Mutating a minibinder against a diguanylate cyclase

The starting design is a helical minibinder of 63 residues that rests its first and third helices against a diguanylate cyclase from an Actinomycetes bacterium, possibly just one domain of that protein.

Target sequence: MHSHDGIQDSFTRLSAPSALYEHLRRELSRCERDGSALWLIRFVLKAHSPYEFEVLSFAQTLHEICRVEDLCARTGELEFILVLRSDEKGAHIALRRIWEKWQIDPEYSALECSSISSNTGEGALELLNRLELEPTLTSL

Starting design: SKRKKMVEKMVEKIRKLYEEGNKEKLKELLEEVREKLEKADEKSKRMYELFYEIILFKLNLLN

A model of the two together, with the target as the first chain:
């Protein structure tokens, strides 16, 4: 079980779910004003308990690859969401970099991912729900 | 694999000591890991860093 203070996950120091929600609200408002979109990537780590080692290792991978303007969140014990200020090409590059870095070590558990972009007028909760429903992929 | 089993054993050891509330043994383990980290080659350095962080996190929860 992970814990957080509403801002950060205390174990990984990634953003907590409420911080993700507030970030999305602000970013979607900006997107409406300038006509841009956000890209979200959801990662599911297929680890088994005890998974603390792999969770920290994956969080470190996210910290190393994410830019300062991006937000990386831990939304569940083994679930992570990345929010990117990027176009489709940039989002796919980021996804592939994270994926390939994780795959270098054959000892790590499998990683599943999905990605979507925001729609015009879409609220943060609607966007997160759509991401949750997007089928995850086991390979790129 | 041998490395994965070794990692699992260490994390389970940390979890057990934490569940027992054994701060003294956790502190001993933290120091042991710190010493191994200082002597670690490039291959094992990240592993010991992560063990250190896990132990430190568990100790902080007990405070």
């Amino acid at each position: 079980m992970h814990s957080h203070d509403g801002i950060q996950d205390s174990f990984t120091r990634l953003s907590a779910p409420s911080a993700l929600y507030e970030h999305l609200r602000r970013e979607l408002s900006r997107c409406e004003r300038d006509g841009s979109a956000l890209w979200l990537i959801r990662f599911v780590l297929k680890a088994h308990s005890p998974y603390e080692f792999e969770v920290l290792s994956f969080a470190q991978t996210l910290h190393e690859i994410c830019r300062v303007e991006d937000l990386c969140a831990r939304t569940g014990e083994l679930e992570f969401i990345l929010v990117l200020r990027s176009d489709e090409k940039g989002a796919h590059i980021a996804l592939r970099r994270i994926w390939e870095k994780w795959q270098i070590d054959p000892e790590y558990s499998a990683l599943e991912c999905s990605s979507i972009s925001s729609n015009t007028g879409e609220g943060a909760l609607e966007l997160l729900n759509r991401l949750e429903l997007e089928p995850t992929l086991t390979s790129l | 694999s041998k490395r994965k089993k070794m990692v699992e054993k260490m994390v389970e050891k940390i979890r057990k000591l934490y569940e027992e509330g054994n701060k003294e043994k956790l502190k001993e383990l933290l120091e042991e890991v710190r010493e191994k980290l200082e002597k670690a080659d490039e291959k094992s350095k990240r592993m010991y860093e992560l063990f250190y962080e896990i132990i430190l996190f568990k100790l902080n929860l007990l405070n």

The structures and binding effects here are computed, so they are plausible estimates rather than measurements.

Binder residues Val7, Met47, Leu50, Phe51 and Ile54 gather around the target's Phe53. Outside this hydrophobic cluster, binder Arg3 and Arg15 form salt bridges with target Asp105 and Glu52 respectively, and binder Phe57 lies against target Ser10 and Phe11. Each candidate is made from the running best and compared with it.

1. What does R46N+F57Y, in helix 3, do to the starting design? Result: The pair is predicted to improve binding and becomes the running best. Arg46 hydrogen-bonds to target Ser57, whereas Asn46 bonds to target Gln60. Tyr57 keeps the contacts with target Ser10 and Phe11 and adds a hydrogen bond to Ser10. Either mutation, or both, could account for the gain.

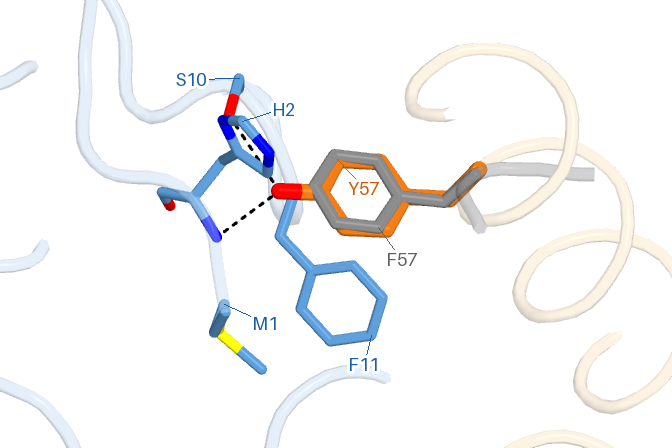
F57Y beside target Met1, His2, Ser10 and Phe11, with the old side chain gray, the new one orange and target residues blue. These views use one predicted model apiece and draw its polar contacts as dashes; the description keeps to bonds found in a majority of the models.

2. How does V7I, in helix 1, fare? Result: It is predicted to improve binding and is kept. Both side chains touch target Phe53, and isoleucine's extra carbon probably fills the space beside the ring more fully. Binder Lys4 also settles against target Glu107.

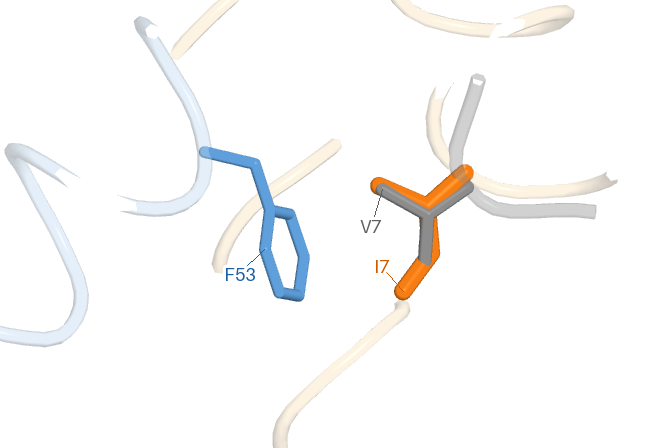
V7I next to target Phe53.

3. What follows from V11Y, one turn further along? Result: This mutation is predicted to impair binding severely, so Val11 stays. Valine sits against target Pro50, but with tyrosine the binder cannot be placed reliably on the target. The ring may be too large for the site.

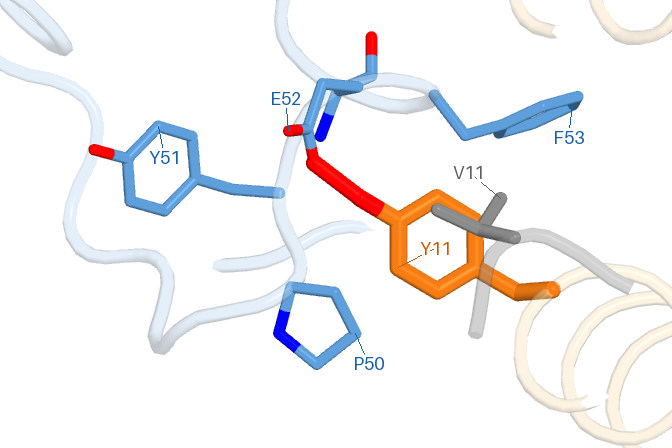
V11Y with target Pro50, Tyr51, Glu52 and Phe53.

4. Does E8D, in helix 1, make a difference? Result: Yes, it is predicted to improve binding and is carried forward. Glu8 has no lasting contact with the target, while Asp8 meets target Pro50. As the charge is unchanged, the benefit plausibly comes from the fit of the shorter side chain.

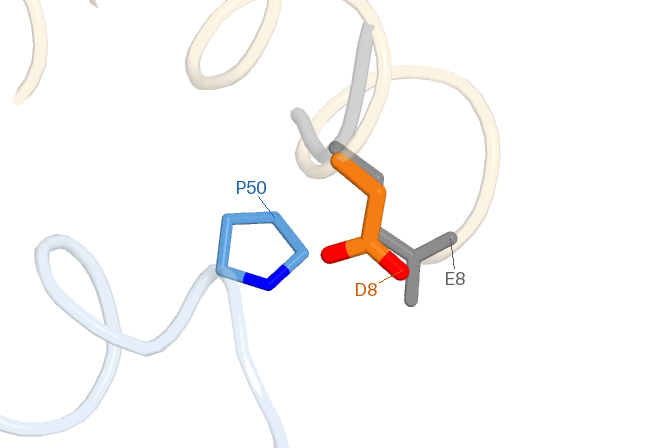
E8D beside target Pro50.

5. What is the effect of S44K, in helix 3? Result: Predicted binding is about the same, and Ser44 remains. Neither side chain engages the target steadily, which probably explains the indifference.

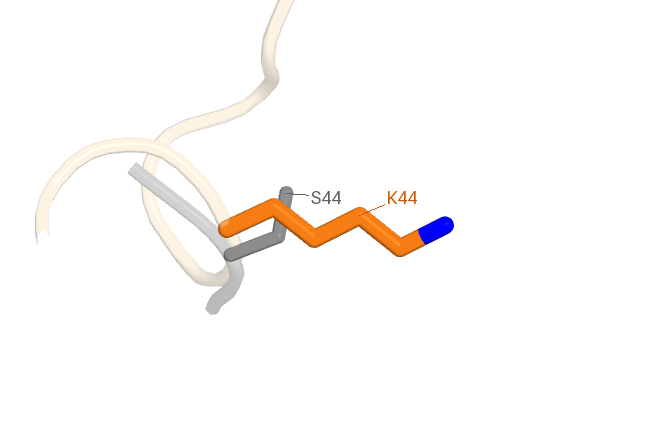
S44K, with no target residue near enough to draw.

6. How does R3Q, early in helix 1, compare with the running best? Result: It is predicted to impair binding and is dropped. Arg3 forms a salt bridge with target Asp105, whereas the shorter, neutral glutamine finds no steady partner. Other contacts shift too, but the lost charge pair is the simplest explanation.

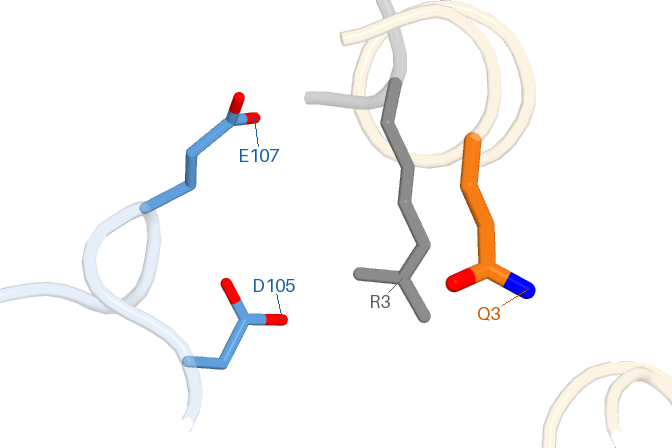
R3Q with target Asp105 and Glu107.

7. What happens with L50D+E53Y, both in helix 3? Result: Together they are predicted to impair binding greatly, and neither is kept. Leu50 lies across target Phe53, Leu56 and Ser57, and binder Glu53 just grazes that leucine. The candidate has no dependable bound arrangement. Burying aspartate's charge in a hydrophobic patch is a likely cause, though the tyrosine may contribute.

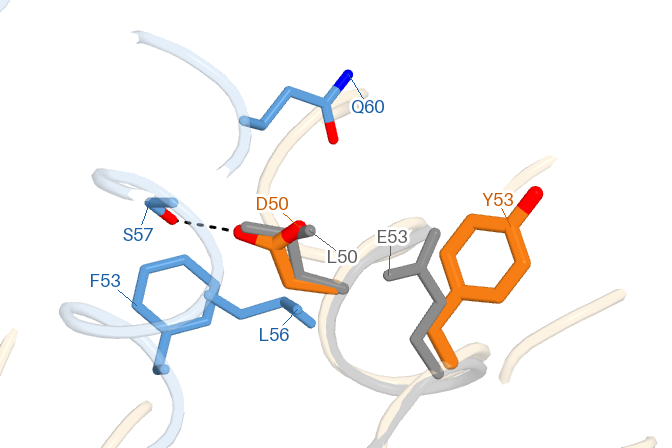
L50D+E53Y with target Phe53, Leu56, Ser57 and Gln60.

8. Does K4M, in helix 1, make a difference? Result: It is predicted to leave binding essentially unchanged, so Lys4 stays. Lysine makes a salt bridge with target Glu54 and a backbone hydrogen bond to target Glu107. Methionine simply leans on both residues, which suggests those polar bonds are replaceable.

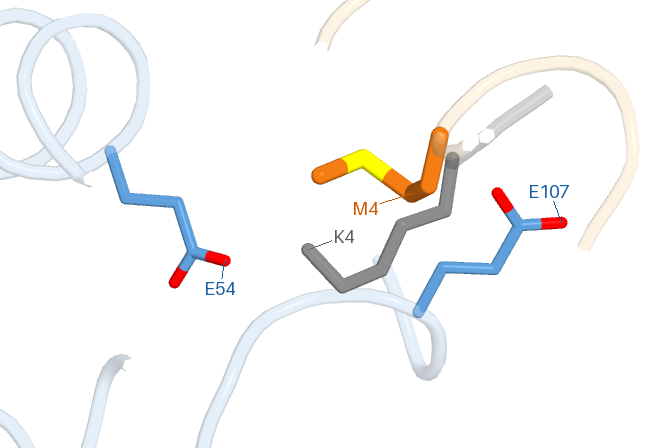
K4M beside target Glu54 and Glu107.

9. How does V11A fare? Result: Little change in binding is predicted, and Val11 is retained. In the running best, valine touches target Pro50 and Glu52; alanine reaches only Pro50. Binder Arg15 loses its bonds to target Ser49 and Glu52, while binder Lys58 gains contact with Glu52. Position 11 seems to tolerate shrinking far more readily than a bulky ring.

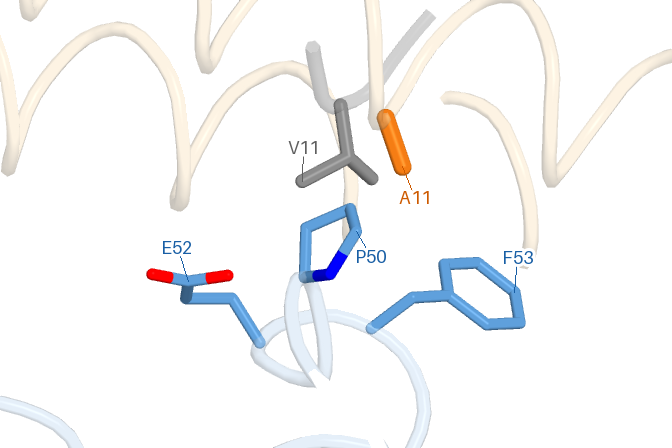
V11A with target Pro50, Glu52 and Phe53.

10. What does F51A do in helix 3? Result: It is predicted to impair binding sharply and is discarded. Phe51 rests against target Phe53, and with alanine the binder's placement becomes uncertain. Removing the ring probably leaves a cavity in the hydrophobic cluster.

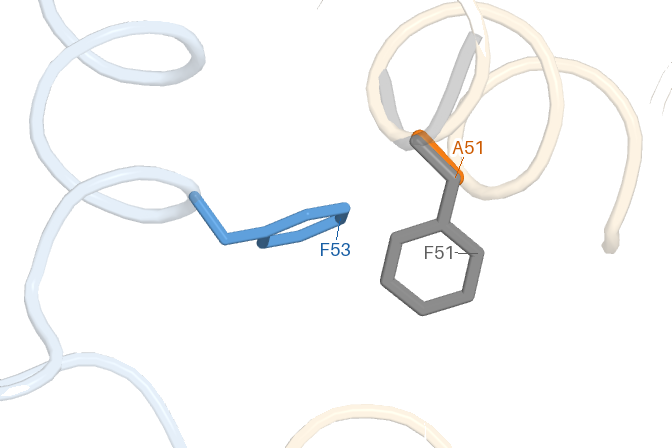
F51A next to target Phe53.

11. What is the effect of I54V, a turn further along? Result: The mutation is predicted to impair binding heavily, so Ile54 stays. Isoleucine spans target Phe11, Glu52, Phe53 and Leu56, of which valine keeps only Glu52. A single carbon appears to matter greatly where one side chain links the target's loop and helix.

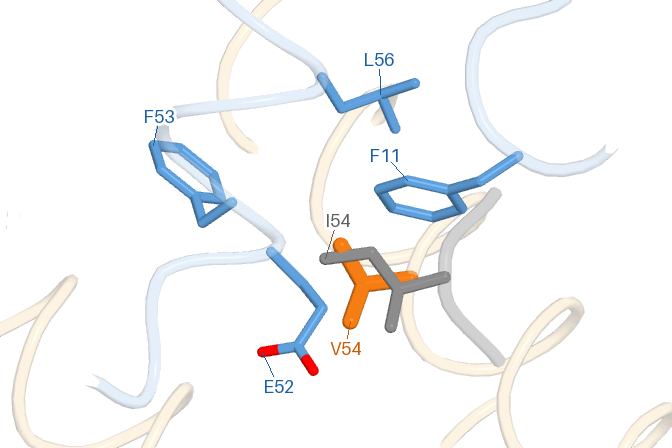
I54V among target Phe11, Glu52, Phe53 and Leu56.

12. How does R3K+L50V compare with the running best? Result: This candidate is predicted to impair binding and is set aside. Lys3 only brushes target Asp105 and Glu107, without arginine's salt bridge. Val50 holds on to target Phe53 and Leu56 but no longer reaches Ser57, and binder Asn46 loses its bond to target Gln60. Shorter reach may hurt at either position, but the effects cannot be separated.

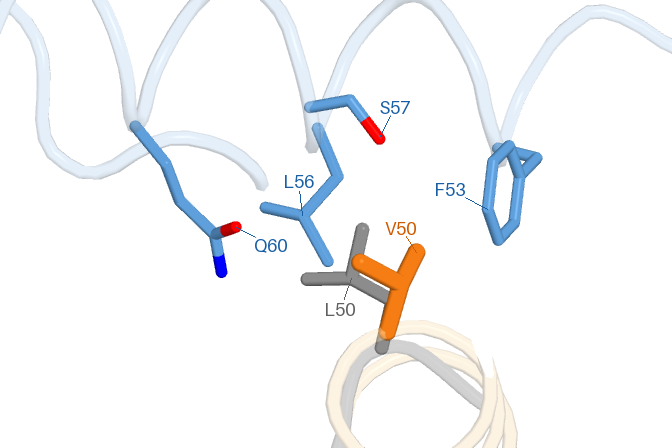
L50V with target Phe53, Leu56, Ser57 and Gln60.

13. What follows from E12N, in helix 1? Result: It is predicted to improve binding and joins the running best. Glutamate and asparagine both touch target Pro50, so the contacts do not explain the gain. Removing a negative charge near an acidic surface might help.

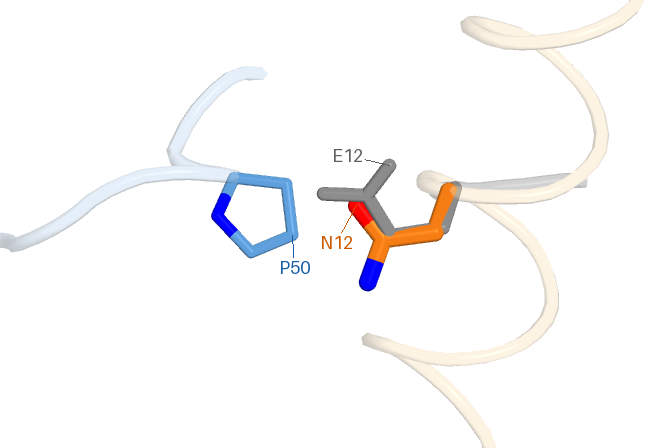
E12N beside target Pro50.

14. What does E53I do in helix 3? Result: Isoleucine is predicted to impair binding, and the binder keeps Glu53. A marginal contact with target Leu56 becomes a fuller one, which leaves the loss unexplained. Added hydrophobic contact does not guarantee a gain.

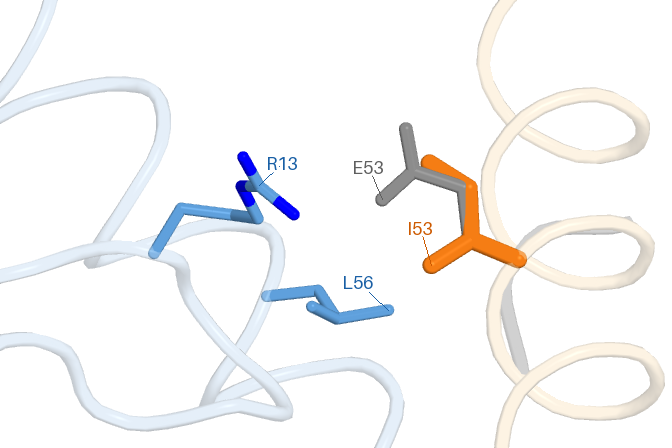
E53I with target Arg13 and Leu56.

15. What happens with I7A? Result: It is predicted to impair binding, so Ile7 remains. Alanine still touches target Phe53. Binder Arg3 and Tyr57 gain contacts, while binder Lys4 loses its salt bridge with target Glu54. Since isoleucine outdoes both valine and alanine, fuller coverage of the ring is probably what counts.

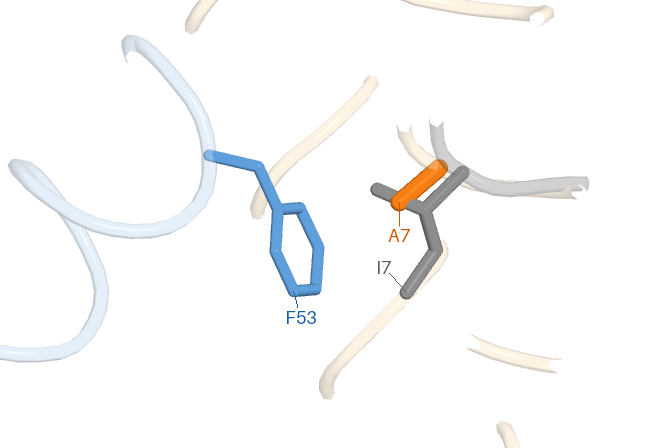
I7A next to target Phe53.

16. Does K36E, in helix 2, make a difference? Result: Binding is predicted to hold about level, and the mutation is not adopted. Neither residue has a steady target contact, so the charge reversal is probably too remote to matter.

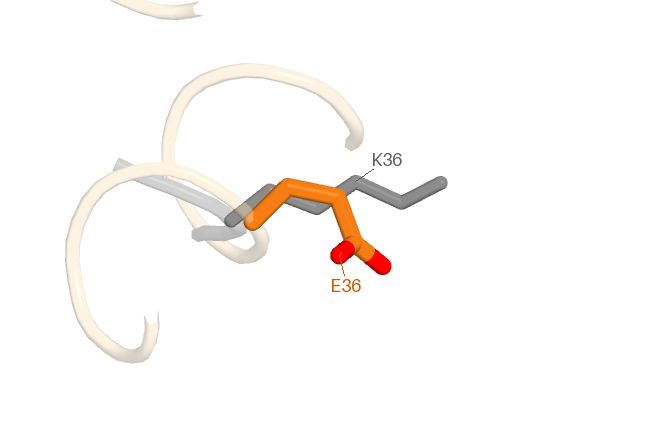
K36E, with no target residue close enough to show.

17. How does Y57L fare? Result: Leucine is predicted to impair binding by a wide margin, and Tyr57 stays. Tyrosine covers target Ser10 and Phe11, as the original phenylalanine does, but leucine meets only Phe11. This loop appears to favor a broad aromatic ring.

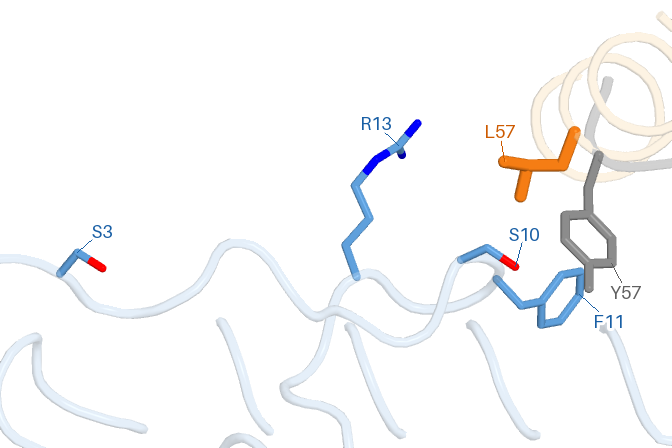
Y57L with target Ser3, Ser10, Phe11 and Arg13.

18. What is the effect of R15E+K58R, in helices 1 and 3? Result: The pair is predicted to impair binding severely and is rejected. Arg15 hydrogen-bonds to target Ser49, lies against Pro50 and pairs with Glu52, whereas Glu15 brings a like charge close to Glu52. Binder position 58 keeps its salt bridge with that glutamate as either lysine or arginine. Repulsion at position 15 is thus the likelier cause, although neither mutation is tested alone.

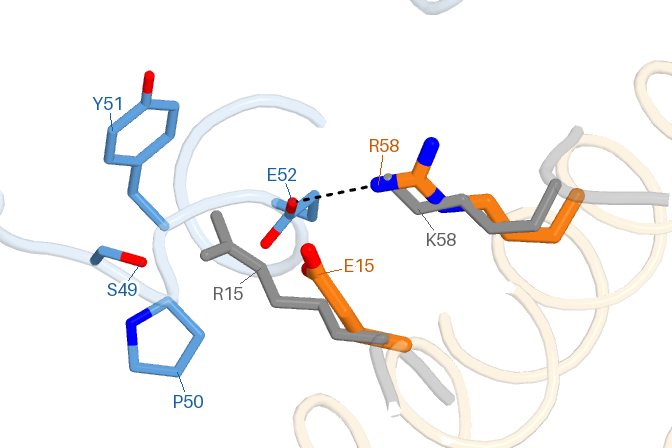
R15E+K58R with target Ser49, Pro50, Tyr51 and Glu52.

The best design overall carries V7I+E8D+E12N+R46N+F57Y. This combination is predicted to improve binding greatly over the start, and its interface is modelled with confidence.

Final design: SKRKKMIDKMVNKIRKLYEEGNKEKLKELLEEVREKLEKADEKSKNMYELFYEIILYKLNLLN

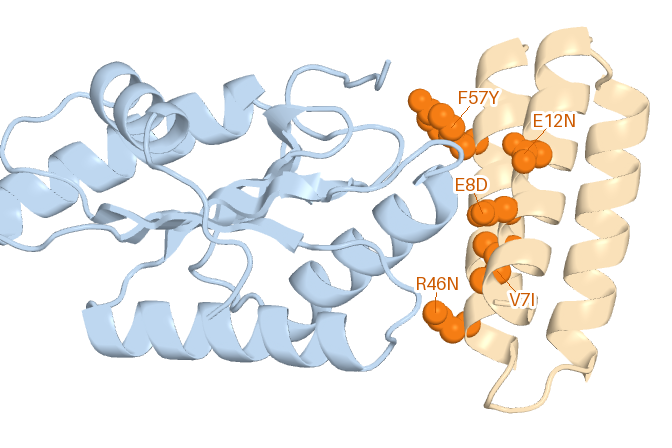
The final complex, with the target pale blue, the binder pale orange and the side chains that differ from the start as orange spheres.

The predictions favor a binder that fits snugly around target Phe53 with hydrophobic side chains: Ile7, Met47, Leu50, Phe51 and Ile54, although Met47 is never varied. They also favor an aromatic residue at binder position 57, against target Ser10 and Phe11. At the rim, arginines at binder positions 3 and 15 suit target Asp105 and Glu52, and the compact binder residues Asp8, Val11 and Asn12 suit target Pro50. Binder Asn46 offers a hydrogen bond to target Gloss-free rim residue Gln60, though its separate value is unknown.

The changes to avoid, by these predictions, are smaller side chains at binder positions 7, 51 and 54, loss of the ring at 57, glutamine at 3, a bulky ring at 11 and isoleucine at 53. The paired mutations also suggest keeping negative charge away from positions 15 and 50.